The target is Sigma-W factor from Burkholderiales, possibly a single domain of it.

Target sequence: MEGNPDERPDRAAMRTELRTLMEACIDALPEAFRTVFMLRAVEEMSVEEVSVALGLPEATVRTRFFRARGLLREGLARDIDHAMADAFSFDGARCDRIVAGVMARLASHDGAVGP

Starting binder sequence: PSAEELEKKVKEMIEKYVKEKLEKGEISEEEAEELKEKLYNPLIFFIDNSYLSGKVSEEALKLLRLLAIIFQ

The predicted pose of the binder on its target:
Amino acid sequence: MEGNPDERPDRAAMRTELRTLMEACIDALPEAFRTVFMLRAVEEMSVEEVSVALGLPEATVRTRFFRARGLLREGLARDIDHAMADAFSFDGARCDRIVAGVMARLASHDGAVGP
Amino acid sequence: PSAEELEKKVKEMIEKYVKEKLEKGEISEEEAEELKEKLYNPLIFFIDNSYLSGKVSEEALKLLRLLAIIFQ
């Protein structure tokens, strides 16, 4: 019955894990760097447009974008192995490490303990 | 740009990133190979999944585009 080549469930899970990891890395950026990164990379605004929108010198926009990318590269390099390993295996220790990182971020926001 | 073109660009930029860290003495040659493999395998797997489906979702293209930017 499984002859559908569109997208296997394990690969759909891996896409979701990569997206989740990237979102987490972006959320971990200092706000000033995250804002510039989102406007430049996601909203595709020019340096000039971001400079006007945020009231920052163009040089500052360029520097923050450069530094944001560096921080994201390091975050991805640190965590991508664990994210992909979880998709292929049920390694409780690695899952616990990822969960602990998420819980630490949630605890810093107060009242994020939920369901 | 096609997903294949984005994949090639991302791979080239990962190699440049790893090479720069090696040249700065931040990692050893062994660590450089480990880092390349650590970054390549998940990305190649993700891209292969997109191509095998015969359709590349907007989400997959967005993720590939962000990766190319991050490693630029």

All structures here are computed models of the binder with its target, and every binding outcome is a prediction drawn from them rather than a measurement.

## Design 1: position 72

What does Q72→E do at the binder's C-terminus? Predicted binding is essentially unchanged. The substitution adds a negative charge, but neither version settles into a reliable position on the target. The starting design remains the reference, the best so far.

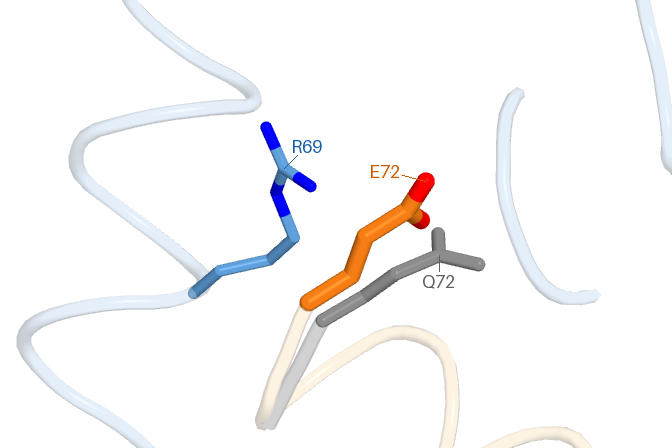
Q72→E near target R69, with the old side chain in gray, the new one in orange and target residues in blue. In every panel, a dashed line is a polar contact in that particular model; some don't hold up in repeat predictions, and the text doesn't count them.

## Design 2: position 49

How does the binder fare with N49→W in a loop? It is inferior by the score. A small polar side chain becomes a bulky aromatic one, and the binder's placement stays uncertain, so no contact can explain the decline.

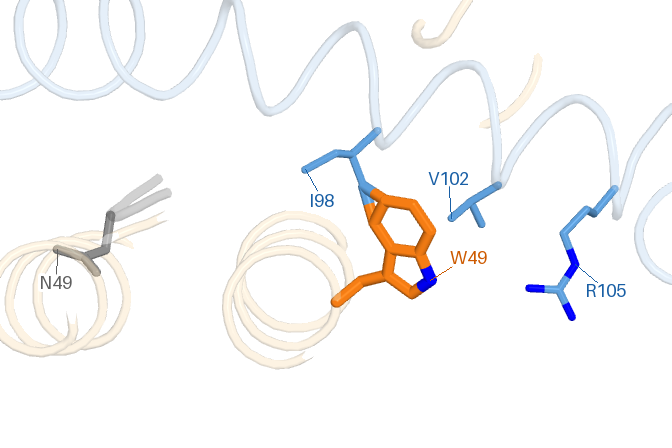
N49→W with target I98, V102 and R105, the old binder overlaid on the new pose.

## Design 3: positions 48 and 71

What comes of D48→A in the loop together with F71→L in helix 3? Predicted binding is reduced. The binder gives up a charge and an aromatic ring without finding a dependable pose, and their effects cannot be separated.

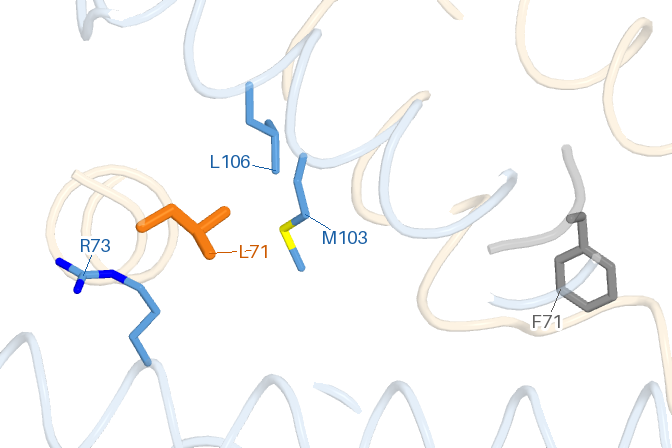
F71→L with target R73, M103 and L106, the old binder overlaid on the new pose.

## Design 4: position 66

Does helix 3 benefit from L66→R? No, this design is inferior to the reference by the score. Replacing leucine with a long, charged side chain may spoil a hydrophobic surface, though the models are too uncertain to show it.

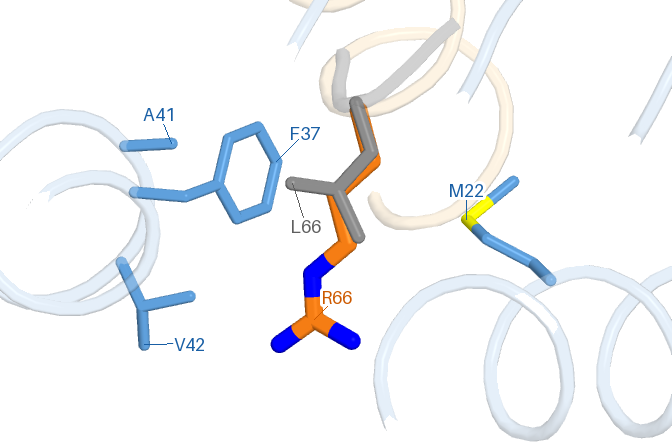
L66→R beside target M22, F37, A41 and V42.

## Design 5: positions 45 and 66

And if L66→R is paired with F45→I in helix 2? Predicted binding is again reduced, and the pose is still unresolved. Exchanging the ring for a branched aliphatic side chain does not rescue the arginine variant.

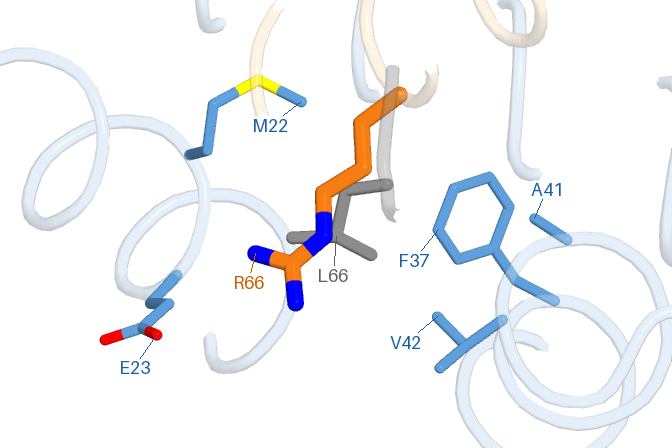
L66→R among target M22, E23, F37, A41 and V42.

## Design 6: positions 45 and 70

What happens with F45→Y and I70→W? The pair is inferior by the score. Helix 2 gains a hydroxyl group and helix 3 a much larger side chain, but without a trustworthy placement neither can be singled out.

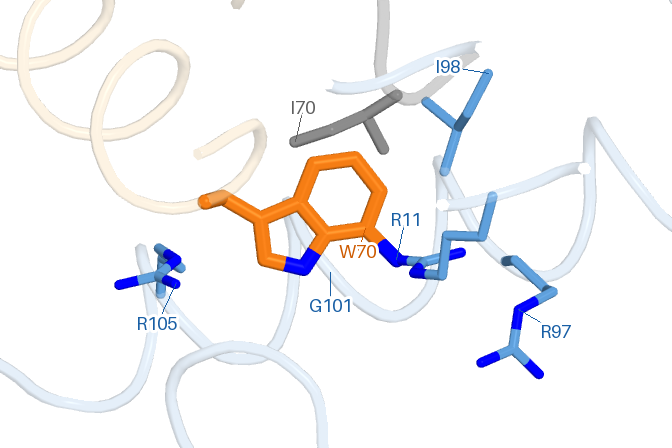
I70→W with target R11, R97, I98, G101 and R105, the old binder overlaid on the new pose.

## Design 7: positions 45 and 66

How do F45→L and L66→N compare with the reference? They reduce predicted binding, and the binder still has no clear docking position. All three designs with a polar or charged residue at binder position 66 fall short, hinting that it prefers a hydrophobic one.

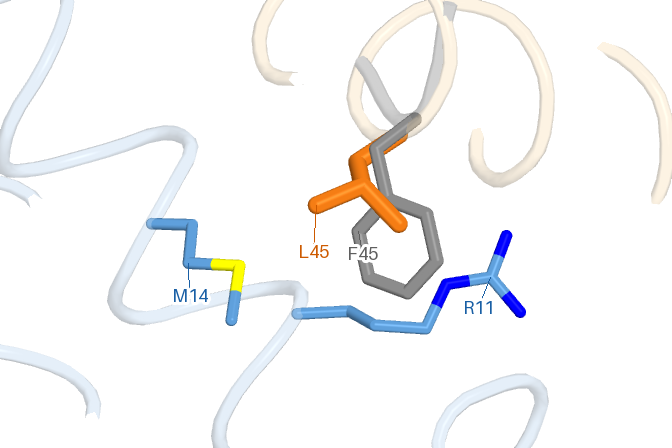
F45→L with target R11 and M14, the old binder overlaid on the new pose.

## Design 8: positions 45 and 48

What about F45→Y combined with D48→N? Predicted binding is improved, and this design becomes the reference. The binder now adopts a credible pose, with Y45 resting against target M14 and F88, while N48 makes no consistent contact.

An aromatic ring suits those nonpolar neighbors, but phenylalanine has one too, and the same tyrosine appears in the unsuccessful design 6. The gain therefore belongs to the pair.

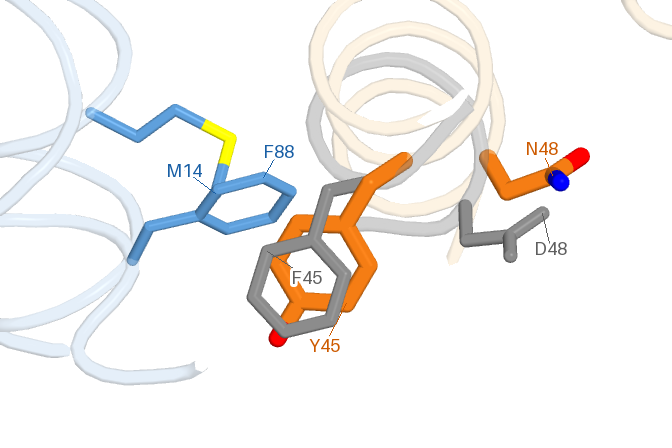
F45→Y and D48→N with target M14 and F88, the old binder overlaid on the new pose.

## Design 9: position 42

What is the effect of P42→A in helix 2? The design is inferior by the score. In the reference, the proline nestles against target I80, M84 and F88; with alanine, the pose becomes unreliable. Although alanine generally suits helices better, the proline probably supplies a shape or backbone geometry that fits this hydrophobic patch.

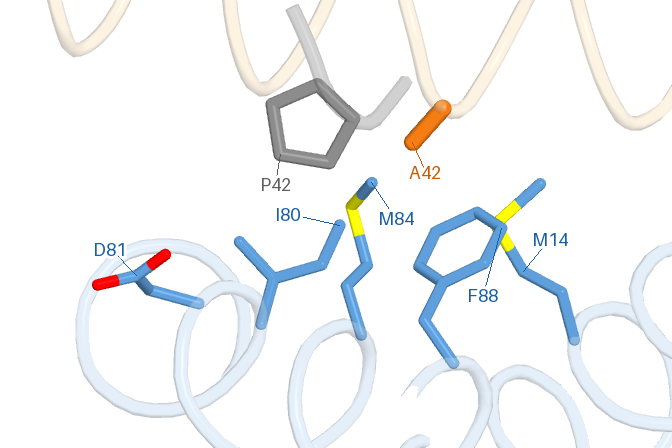
P42→A near target M14, I80, D81, M84 and F88.

## Design 10: positions 46 and 48

Where does F46→L lead when N48→D restores the original aspartate? To improved predicted binding and a new reference. Binder F46 lies against target M14, R15 and L18, whereas L46 keeps only R15 and L18. The restored D48 just grazes target R11.

The pose also shifts, bringing binder L35 onto target A77 and binder K38 into a salt bridge with target D81. The smaller leucine may let helix 2 seat differently, though its role is not isolated.

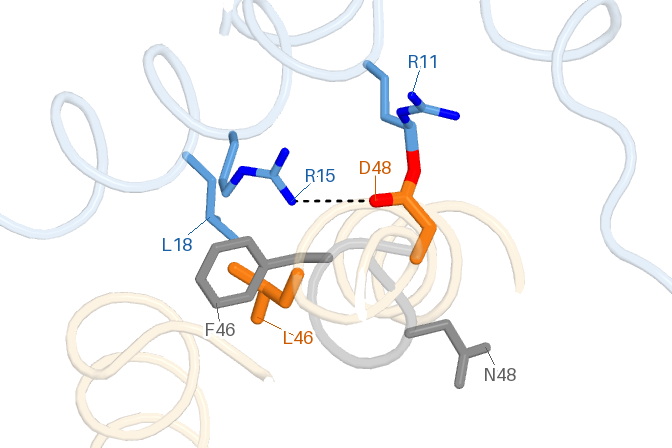
F46→L and N48→D with target R11, R15 and L18, the old binder overlaid on the new pose.

## Design 11: positions 17 and 38

What follows from Y17→Q in helix 1 and K38→R in helix 2? Predicted binding is sharply reduced. Binder Y17 normally leans on target R73 and hydrogen-bonds to E74. Binder K38 lies along target I80 and D81, forming a salt bridge with D81 and a hydrogen bond to the A77 backbone.

The variant has no dependable pose. Glutamine lacks the ring and arginine reshapes the charged tip, so either could be responsible.

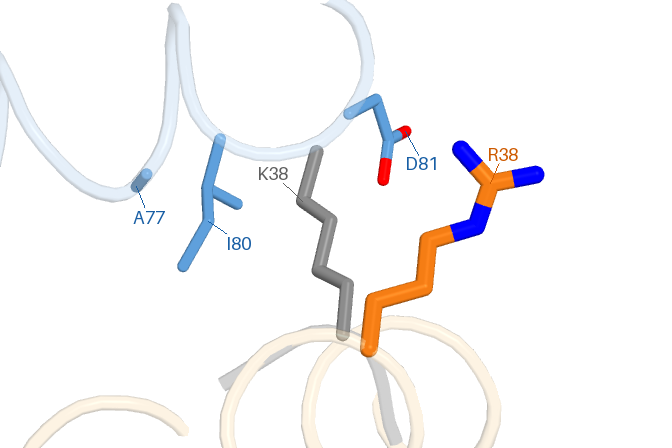
K38→R with target A77, I80 and D81, the variant overlaid on the earlier pose.

## Design 12: positions 45 and 59

How does the binder respond to Y45→L with E59→Y? It is far inferior by the score. In the reference, Y45 covers target R11 and M14, and E59 in helix 3 forms a salt bridge with target R19. The substitutions remove both a broad ring and a complementary charge, plausibly explaining why the placement turns uncertain.

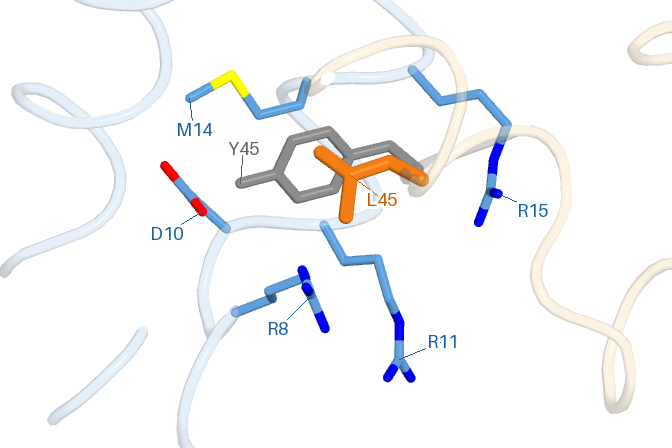
Y45→L with target R8, D10, R11, M14 and R15, the variant overlaid on the earlier pose.

## Design 13: positions 63 and 69

Do L63→F and I69→M suit helix 3? Apparently not, as predicted binding is greatly reduced. Binder L63 fits against target R19 and M22, and binder I69 against target A41 and F65. Both replacements are hydrophobic, yet the model can no longer place the binder confidently, suggesting that shape matters at one or both sites.

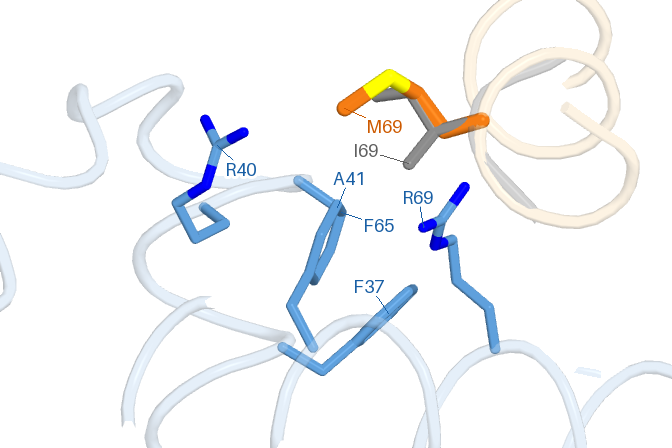
I69→M beside target F37, R40, A41, F65 and R69.

## Design 14: position 51

What does Y51→G do in the loop? It makes the design superior by the score, and this becomes the reference. Neither residue touches the target consistently, so contacts do not explain the gain. Glycine might let the loop turn more easily.

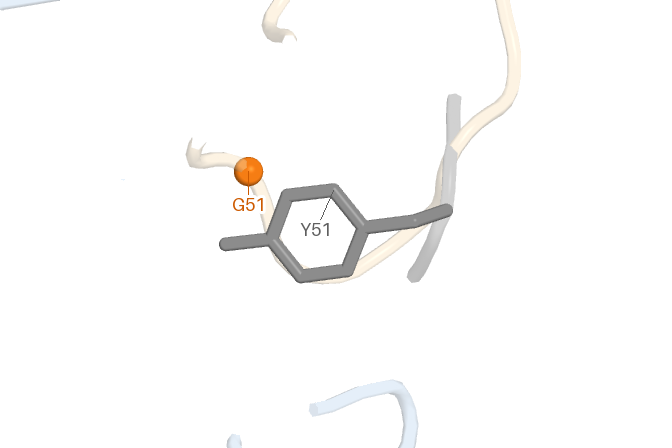
Y51→G, the old binder overlaid on the new pose, with no target residue close enough to be drawn.

## Design 15: positions 38 and 71

How does K38→R fare alongside F71→E? Predicted binding is reduced by a wide margin, and the pose is lost. Binder K38 is again taken from its site at target A77, I80 and D81, while F71, which rests on target R73 and L76, becomes an acid.

Glutamate might pair with arginine, but it is a poor partner for leucine. Arginine at binder position 38 now features in two large declines, though never alone.

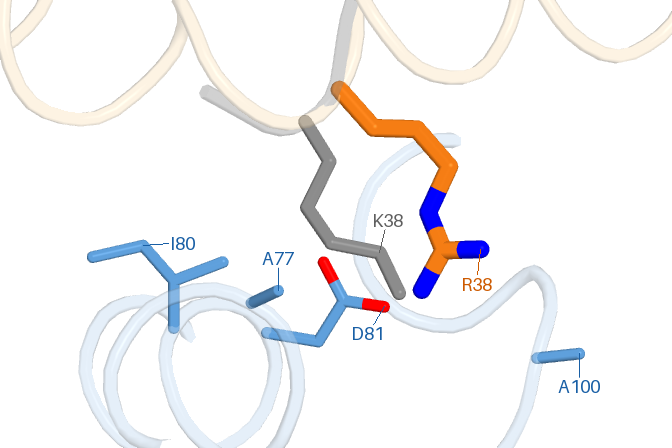
K38→R with target A77, I80, D81 and A100, the variant overlaid on the earlier pose.

## Design 16: positions 38 and 45

What results from K38→I with Y45→F? A design far inferior by the score, with no reliable placement. Isoleucine cannot reproduce the lysine's salt bridge to target D81 or its hydrogen bond to target A77. Phenylalanine keeps the ring that meets target M14 but drops the hydroxyl, and either loss may contribute.

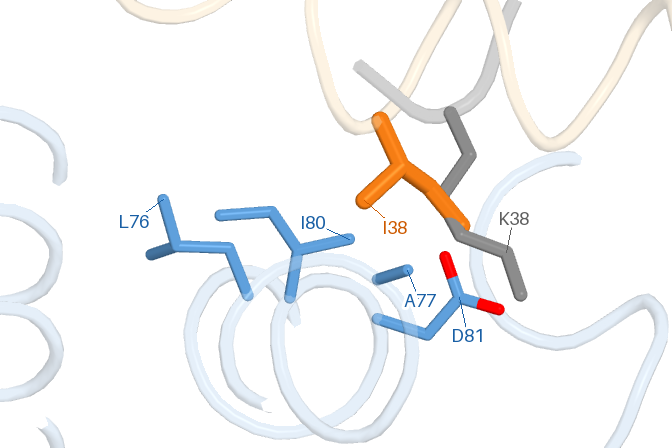
K38→I with target L76, A77, I80 and D81, the variant overlaid on the earlier pose.

## Design 17: positions 63 and 67

Can helix 3 take L63→E and L67→S? Predicted binding is strongly reduced. In the reference, L63 lies against target R19 and L67 against target M22. Despite the chance of a charge pair with R19, the variant has no clear pose, probably because this helix face needs its nonpolar surface.

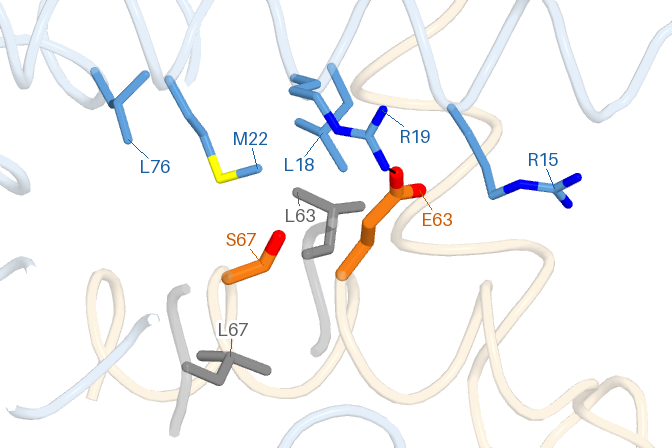
L63→E and L67→S near target R15, L18, R19, M22 and L76.

## Design 18: position 44

What does I44→Y bring to helix 2? The design is superior by the score and becomes the reference. Isoleucine and tyrosine both merely brush target R11, so the contacts leave the improvement unexplained.

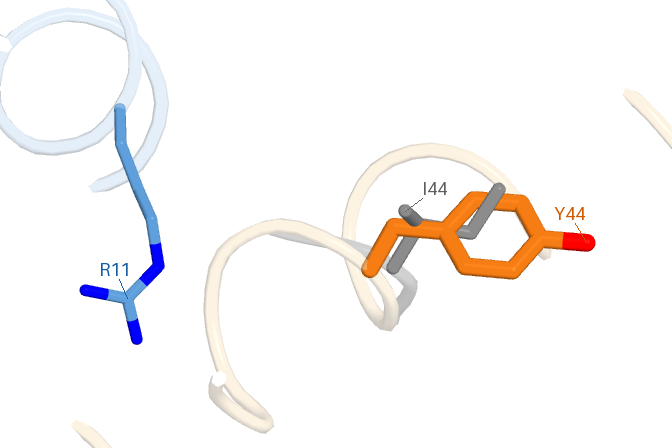
I44→Y beside target R11.

## The resulting binder

Design 18 is the best overall, far superior to the start by the score, with a confidently predicted interface. It carries I44→Y, F45→Y, F46→L and Y51→G, while position 48 is back to aspartate.

Final binder sequence: PSAEELEKKVKEMIEKYVKEKLEKGEISEEEAEELKEKLYNPLYYLIDNSGLSGKVSEEALKLLRLLAIIFQ

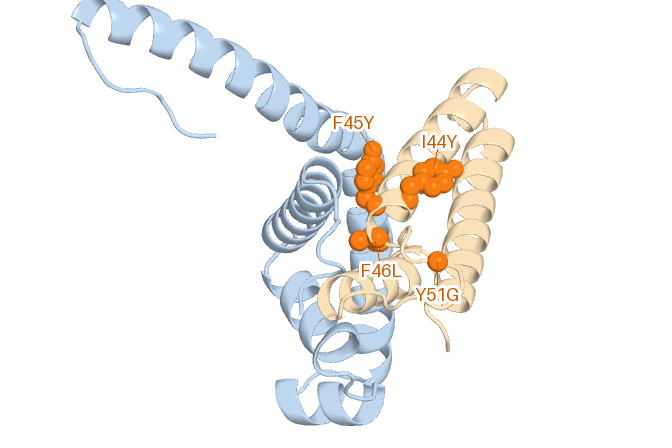
The whole final complex, with the target in pale blue, the binder in pale orange and side chains that differ from the start as orange spheres.

## What does this target want from a binder?

The predictions favor closely fitted nonpolar side chains on two helices. On binder helix 2, L35 meets target A77, L39 meets L76, and P42 meets L18 and I80. Binder Y45 covers target R11, M14 and M84, and binder L46 lies against target R15 and L18.

On helix 3, binder L63, L66 and L67 gather around target M22, and binder I69 sits on target A41 and F65. Binder I70 reaches target F37, L72, R73 and L76, the last two shared with binder F71.

Matched polar groups complete the modeled interface. Binder K38 pairs with target D81, binder E59 with target R15 and R19, and binder Y17 and K21 with target E74. Away from the main contacts, the predictions prefer tyrosine at binder position 44 and glycine at 51.

They argue against alanine at binder position 42, polar residues on the packing face of helix 3, and even conservative replacements of K38, L63 or I69. Most of those warnings come from paired substitutions, so they are less certain for any single position.